# Side-chain replacements in an antibody Fv modelled against a DUF6388 protein

The binder covered a largely helical surface of a DUF6388 family protein from Yersiniaceae, where exposed hydrophobic side chains lay among charged and polar ones. All structures and effects on binding were predicted by a model, and none was measured experimentally.

Target: MKTRQEYFAAARQQFTDNNPHLVRSIEHDATLHAHHIGMSVNDFCQEKVTEAFVKNLRTMGNDTVVTVLNMMEPNSEFRRAALIQYYEEMANSIGISLSDYLIENNISL

Starting Fv: VH: QVQLQESGAGLVKPSETLSLTCGVAGGRKRLYVYSWIRQPPGKGLEWIGEINYRGSTRYNPSLKSRVTISVDTSKSQFSLKLSSVTAADTAVYYCARLELQQVPAFFGWYWGQGTLVTVSS VL: DIQMTQSPSILSASVGDRVTITCRASQSINLWLAWYQQKPGKAPTLVIYDAFMLHSGVPSRFSGTESGTEFTLTISSLQPDDFATYYCQQNYKRPLTFGQGTKLEIK

The two are predicted to dock like this:
Amino acid sequence: MKTRQEYFAAARQQFTDNNPHLVRSIEHDATLHAHHIGMSVNDFCQEKVTEAFVKNLRTMGNDTVVTVLNMMEPNSEFRRAALIQYYEEMANSIGISLSDYLIENNISL
Amino acid sequence: QVQLQESGAGLVKPSETLSLTCGVAGGRKRLYVYSWIRQPPGKGLEWIGEINYRGSTRYNPSLKSRVTISVDTSKSQFSLKLSSVTAADTAVYYCARLELQQVPAFFGWYWGQGTLVTVSS
Amino acid sequence: DIQMTQSPSILSASVGDRVTITCRASQSINLWLAWYQQKPGKAPTLVIYDAFMLHSGVPSRFSGTESGTEFTLTISSLQPDDFATYYCQQNYKRPLTFGQGTKLEIK
Repeated sequence: MKTRQEYFAAARQQFTDNNPHLVRSIEHDATLHAHHIGMSVNDFCQEKVTEAFVKNLRTMGNDTVVTVLNMMEPNSEFRRAALIQYYEEMANSIGISLSDYLIENNISL
Repeated sequence: QVQLQESGAGLVKPSETLSLTCGVAGGRKRLYVYSWIRQPPGKGLEWIGEINYRGSTRYNPSLKSRVTISVDTSKSQFSLKLSSVTAADTAVYYCARLELQQVPAFFGWYWGQGTLVTVSS
Repeated sequence: DIQMTQSPSILSASVGDRVTITCRASQSINLWLAWYQQKPGKAPTLVIYDAFMLHSGVPSRFSGTESGTEFTLTISSLQPDDFATYYCQQNYKRPLTFGQGTKLEIK
């Protein structure tokens, strides 16, 4: 089971692998514009790729963490464990139990 | 969009109780958490405590013996009382609401404008 | 309590510079780390949540990274609007705690 950061990194890599034309377009724009705003070509590319990735995630589901876990963890047991950990952190932020959080948000595990 | 506005006395005498109210307008939310955070002039931020939609409170242990946070849902307000104040309690006091949205998901506080409370003789 | 140690306390930089601010947690906080920007006389505003997620409306020149218990906020090309004080804040365990702040000043 990966950390949340590792799942997001894997999802971001998959996005770039699946969108080679977008990545090439961003790289081309970077060679033209990065130095005008004081950025390296690589930094410019990383920013724009991340921006596009996050925008894409937001079109795929209501919760980007749930979306990424569903995309990037094919093992149902590990995916369930990662979701439970995430929901425990959510419940803690609100100050209620995990069971109450799941009930009040109509979440089935 | 939610609007948060702090109100209360800007000057409090030592040993008395600091009392602030935060008005909440717009952006109604069923699963809310309200908090108070303070910032002494020219210094960093300190979380005071919070109250959730069920009325459950969690307080900073450093202040717990002196802090009461309450909510009045009929008036869309929540309040802070800090007893036995000293000059060390002089700060800008912010009220805030936890923005924990599932669409899109994020975690962060939306802050009021803040109000300065001075503790002085 | 989870201590958040922020460095540097003051950072002098020029428009166009790349700047990096560091925050270290005294124990694991997973990715429940936020970065806030505060301008004089104003309330803090959210920049980054979950260590690397850009809050809606924040310019893409802001980014966050994590390595273990060390977190960074990077501004890739500093703009005039970015001169402010920055705070990291953990939202993993109560009491919620903030770093001491980094004042980003014009050189």

HC and LC denote the binder's heavy and light chains, each numbered sequentially. Initially, the HC loops lay mainly against target residues 86–104, while the LC shared part of that stretch and extended to target Phe8 and Val54. Each trial was built on and compared with the baseline, the best design up to that point.

## Trial 1

HC arginine 30 to tyrosine, LC phenylalanine 52 to asparagine and LC arginine 94 to glycine together ranked far worse. The original residues had provided, respectively, a salt bridge to target Glu104, packing against target Phe8 and a hydrogen bond to the target Ser93 backbone. The variant could not be placed reliably, so its contacts were unknown.

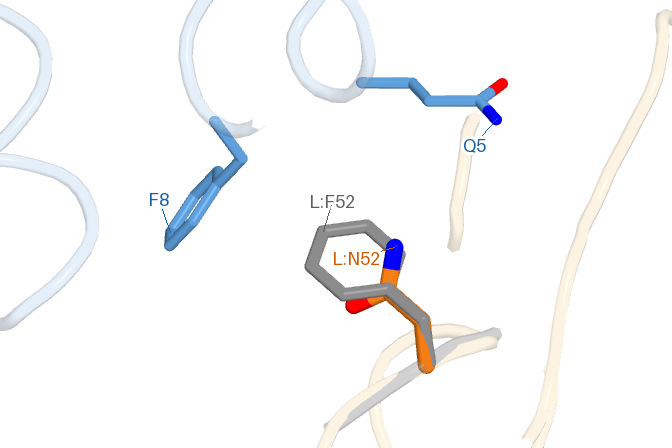
LC phenylalanine 52 to asparagine is overlaid on the baseline pose near target Gln5 and Phe8, with the old side chain gray, the new one orange and target residues blue. The close-ups each come from a single predicted structure, whose polar contacts are dashed; some don't hold up in repeat predictions, and the text doesn't count them.

## Trial 2

The calculation strongly disfavored HC asparagine 52 to isoleucine, HC tyrosine 53 to aspartate and LC phenylalanine 52 to lysine. HC Asn52 had hydrogen-bonded to the target backbone at Ile94 and Gly95, and HC Tyr53 had covered target Ile94, Ile96 and Glu104. No dependable complex emerged; lost packing and an acid placed near target Glu104 may both have contributed.

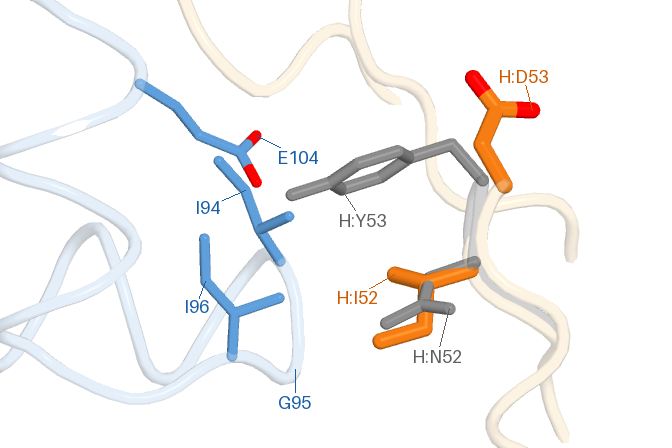
HC tyrosine 53 to aspartate and asparagine 52 to isoleucine are overlaid on the baseline pose beside target Ile94, Gly95, Ile96 and Glu104.

## Trial 3

LC lysine 93 to aspartate ranked far better and was carried forward. In CDR-L3, the lysine had made no stable contact, and the aspartate only grazed target Asn92. Its neighbors gained packing, LC Tyr92 against target Glu89 and LC Arg94 against target Ser93. The short acid may have helped seat an otherwise basic loop.

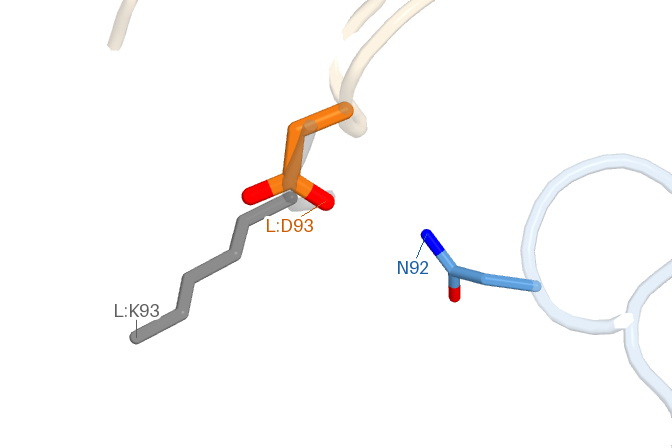
LC lysine 93 to aspartate is shown beside target Asn92.

## Trial 4

For HC alanine 105 to glycine, LC histidine 55 to alanine and LC aspartate 93 to lysine, the predicted effect was negative. Glycine lost the alanine's packing against target Asp63, while LC position 55 made no steady contact in either form. Reversing the preceding trial's replacement probably contributed.

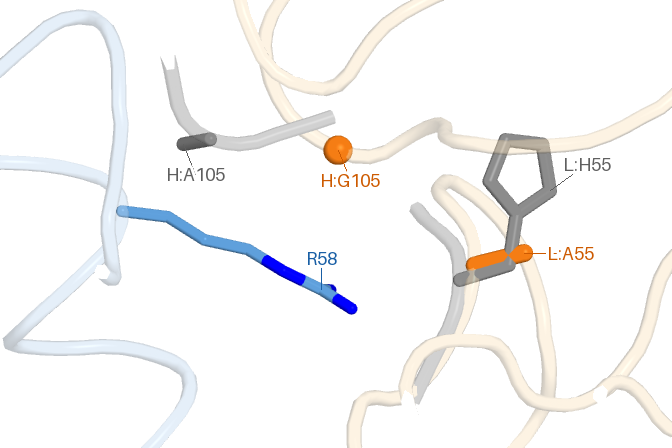
HC alanine 105 to glycine and LC histidine 55 to alanine appear with target Arg58, the baseline superimposed on the new pose.

## Trial 5

HC glutamine 102 to glutamate left the ranking essentially unchanged and was not retained. This CDR-H3 residue brushed target Asn105 before, and target Asn62 and Asn105 afterward. It was probably too peripheral for the added charge to matter.

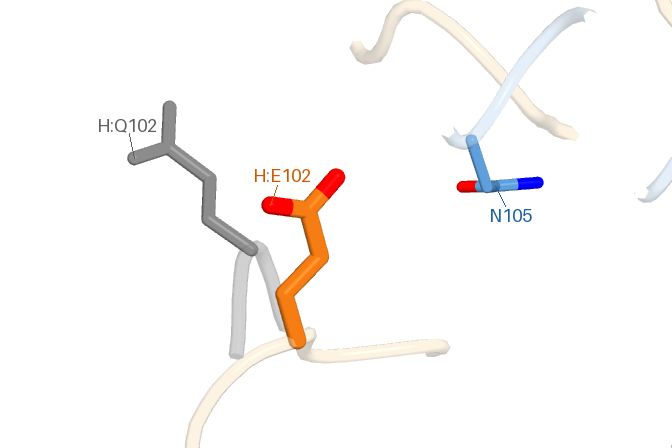
HC glutamine 102 to glutamate appears near target Asn105, the baseline superimposed on the new pose.

## Trial 6

With HC arginine 58 to asparagine, LC phenylalanine 52 to leucine and LC aspartate 93 to asparagine, the modelled interaction became weaker. The shorter HC Asn58 lost the arginine's hydrogen bonds to target Asn92 and Ser93. LC Leu52 reached target Phe8 but no longer Val54, and LC Asn93 still only grazed target Asn92.

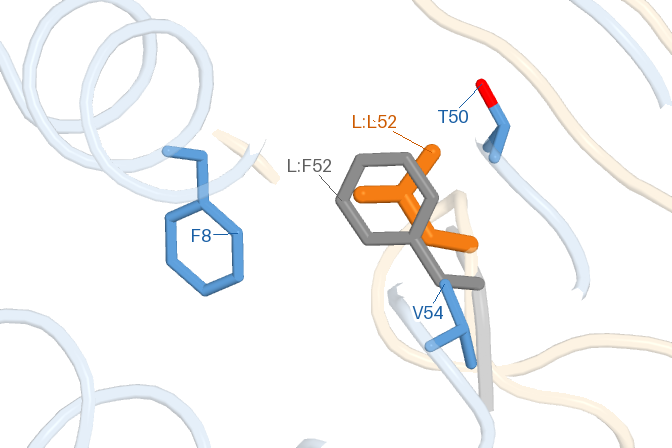
LC phenylalanine 52 to leucine is shown with target Phe8, Thr50 and Val54.

## Trial 7

HC asparagine 52 to tyrosine ranked far worse. The small CDR-H2 amide had bonded to the backbone of target Ile94 and Gly95, whereas the variant had no reliable placement. A bulky ring probably could not reproduce that close polar fit.

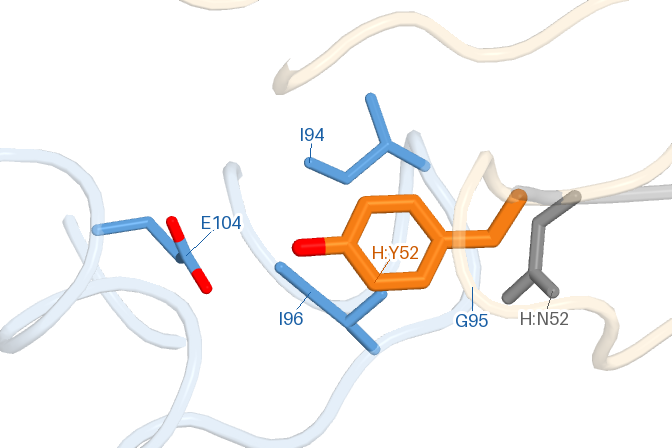
HC asparagine 52 to tyrosine is shown with target Ile94, Gly95, Ile96 and Glu104.

## Trial 8

HC tyrosine 34 to aspartate, HC alanine 105 to glycine and LC arginine 94 to lysine had a neutral predicted effect, and the baseline stood. Lysine preserved the hydrogen bond to the target Ser93 backbone, though not the packing. HC position 34 remained out of contact, and glycine again lost target Asp63, suggesting that this contact was dispensable.

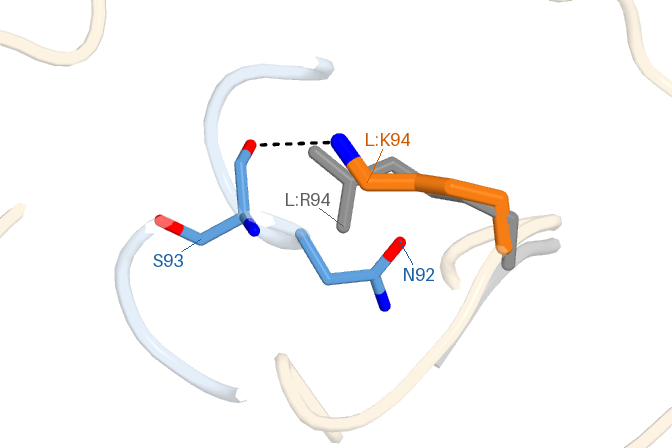
LC arginine 94 to lysine is shown beside target Asn92 and Ser93.

## Trial 9

LC phenylalanine 52 to threonine made the modelled interaction much weaker. The CDR-L2 ring had spanned target Phe8 and Val54, but threonine scarcely reached the latter. This hydrophobic patch apparently suited a larger, nonpolar side chain.

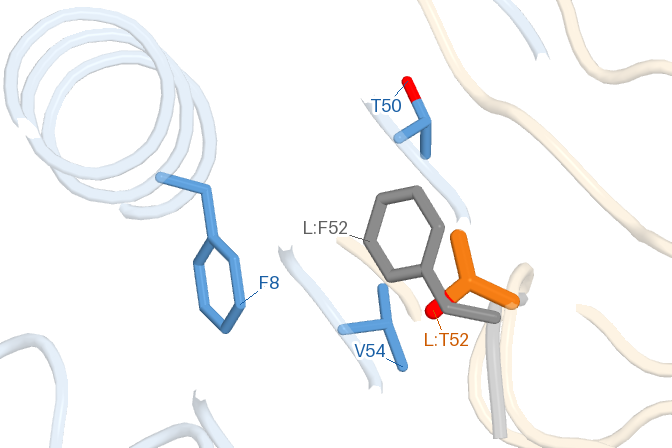
LC phenylalanine 52 to threonine is shown with target Phe8, Thr50 and Val54.

## Trial 10

HC arginine 54 to glutamine with HC leucine 100 to isoleucine was disfavored by the calculation. Neutral glutamine gave up salt bridges to target Asp100 and Glu104, and HC Tyr53 lost its hydrogen bond to the latter. Isoleucine kept the packing against target Ile94, making the lost charge the likelier cause.

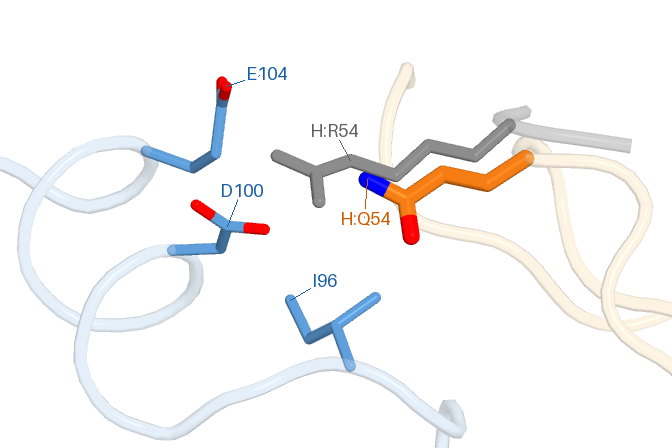
HC arginine 54 to glutamine is shown with target Ile96, Asp100 and Glu104.

## Trial 11

HC valine 103 to tryptophan with LC tyrosine 92 to asparagine ranked worse. Tryptophan, like valine, rested against target Asn62, while LC position 92 exchanged packing against target Glu89 for a backbone hydrogen bond to target Asn92. The binder shifted, and HC Arg58 lost hydrogen bonds to target Asn92 and Ser93, a possible source of the decline.

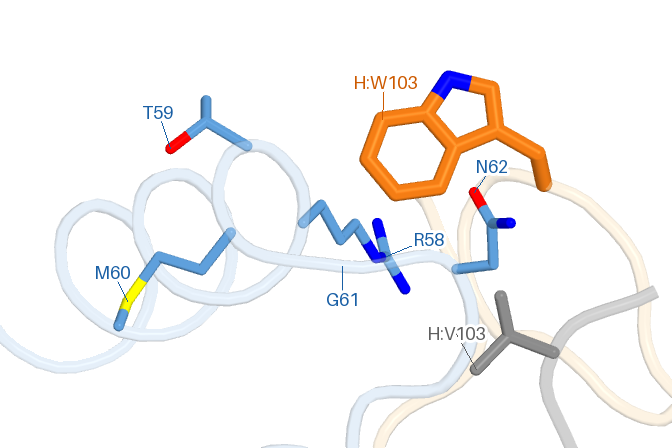
HC valine 103 to tryptophan appears beside target Arg58 through Asn62, the baseline superimposed on the new pose.

## Trial 12

HC arginine 54 to histidine, proline 104 to phenylalanine and phenylalanine 107 to tyrosine had a strongly negative predicted effect. HC Arg54 had paired with target Asp100 and Glu104, HC Pro104 had skimmed target Asn62, and HC Phe107 had lain against target Ser93. The new complex was too uncertain to interpret, although lost charge or a reshaped CDR-H3 was plausible.

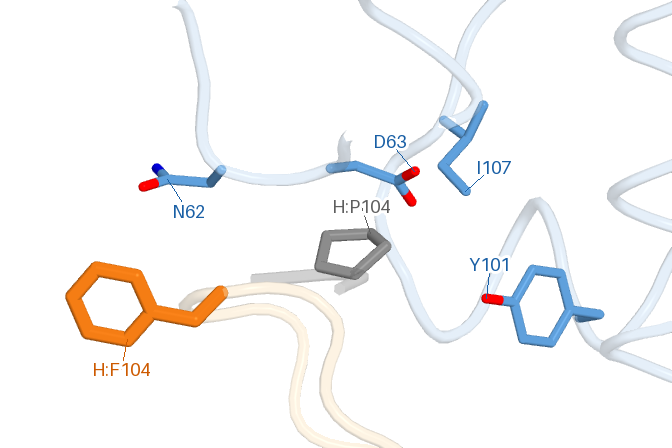
HC proline 104 to phenylalanine is overlaid on the baseline pose near target Asn62, Asp63, Tyr101 and Ile107.

## Trial 13

After HC leucine 100 to lysine and LC serine 28 to glycine, the modelled interaction weakened. Lysine traded the leucine's contact with target Ile94 for Met90 and Ser93, and glycine lost a faint contact with target Gln5. The binder moved, breaking the HC Arg58 hydrogen bonds, perhaps because a charge fitted poorly beside nonpolar side chains.

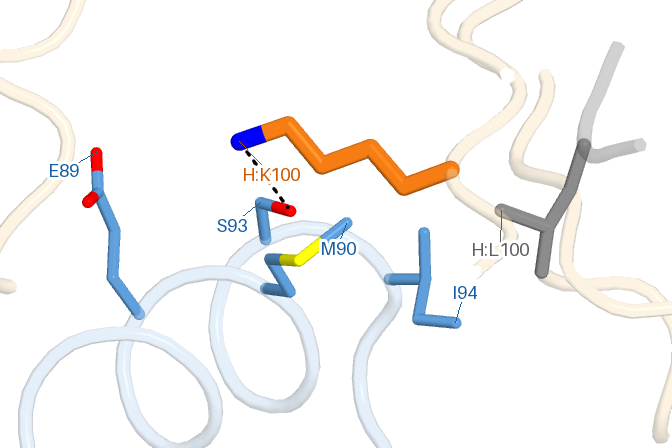
HC leucine 100 to lysine is shown with target Glu89, Met90, Ser93 and Ile94.

## Trial 14

HC valine 103 to aspartate with LC methionine 53 to phenylalanine was favored by the calculation and became the baseline. The ring kept methionine's contacts with target Arg58 and Thr64 and added Val54, although LC Phe52 lost target Phe8. Aspartate only brushed target Asn62, where valine had packed. Fuller coverage of target Val54 may explain the gain, but neither replacement was tested alone.

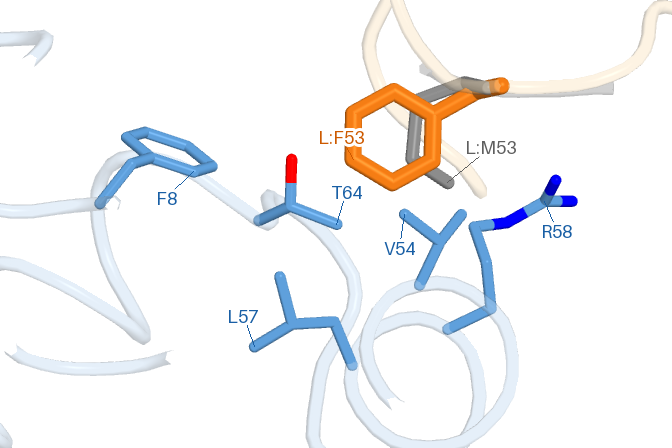
LC methionine 53 to phenylalanine is shown with target Phe8, Val54, Leu57, Arg58 and Thr64.

## Trial 15

HC arginine 30 to asparagine, LC tryptophan 32 to histidine and LC alanine 51 to valine ranked better and were all retained. HC Asn30 bound target Glu104 through a hydrogen bond instead of a salt bridge. LC His32 kept the bonding and packing with target Glu89 but lost Met90, and LC position 51 remained out of contact. LC Tyr92 and Asp93 gained hydrogen bonds to target Asn92, possibly accounting for the joint benefit.

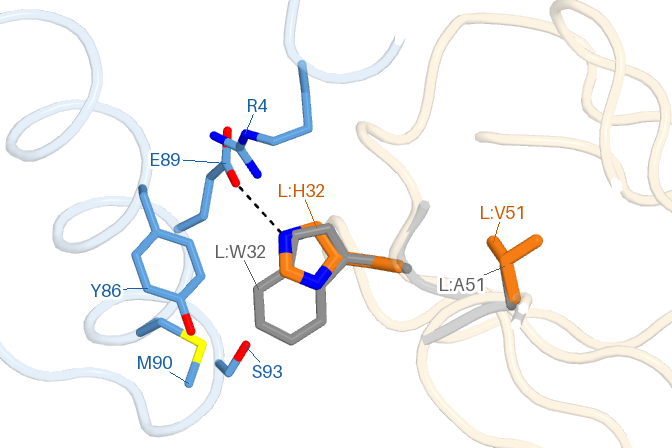
LC tryptophan 32 to histidine and alanine 51 to valine are shown with target Arg4, Tyr86, Glu89, Met90 and Ser93.

## Trial 16

For HC aspartate 103 to leucine, LC histidine 32 to tyrosine and LC tyrosine 49 to glutamate, the predicted effect was negative. Leucine replaced a backbone hydrogen bond to target Asn62 with packing, and framework LC Glu49 lost a slight contact with target Arg58. LC Tyr32 engaged target Arg4 as well as Glu89, but loss of the LC hydrogen bonds to target Asn92 may have outweighed this.

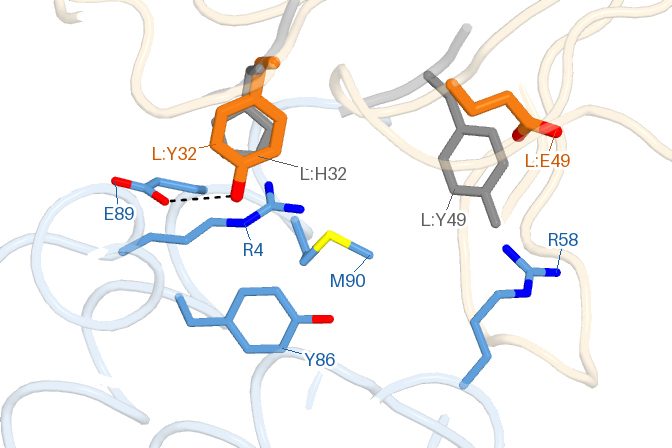
LC histidine 32 to tyrosine and tyrosine 49 to glutamate are shown with target Arg4, Arg58, Tyr86, Glu89 and Met90.

## Final design and predicted preferences

The trial 15 design was the best overall and ranked far better than the start. It carried HC Asn30 and Asp103, with LC His32, Val51, Phe53 and Asp93.

Final Fv: VH: QVQLQESGAGLVKPSETLSLTCGVAGGRKNLYVYSWIRQPPGKGLEWIGEINYRGSTRYNPSLKSRVTISVDTSKSQFSLKLSSVTAADTAVYYCARLELQQDPAFFGWYWGQGTLVTVSS VL: DIQMTQSPSILSASVGDRVTITCRASQSINLHLAWYQQKPGKAPTLVIYDVFFLHSGVPSRFSGTESGTEFTLTISSLQPDDFATYYCQQNYDRPLTFGQGTKLEIK

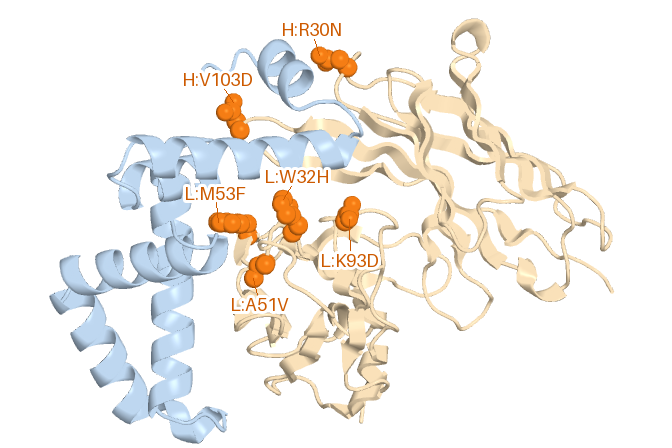
The final complex is shown with the target pale blue, the binder pale orange and side chains differing from the start as orange spheres.

The clearest predicted preferences came from single replacements: a small amide at HC 52 against the target Ile94–Gly95 backbone, an aromatic ring at LC 52 against target Val54, and aspartate over lysine at LC 93 near target Asn92.

Less directly, the predictions favored arginine at HC 54 for target Asp100 and Glu104 and at HC 58 for target Asn92. They also favored aromatic residues at HC 53, LC 53 and LC 92, a nonpolar residue at HC 100, and histidine at LC 32 for target Glu89. They disfavored bulk at HC 52, small polar residues at LC 52, and combinations that added contacts at the expense of hydrogen bonds around target Asn92.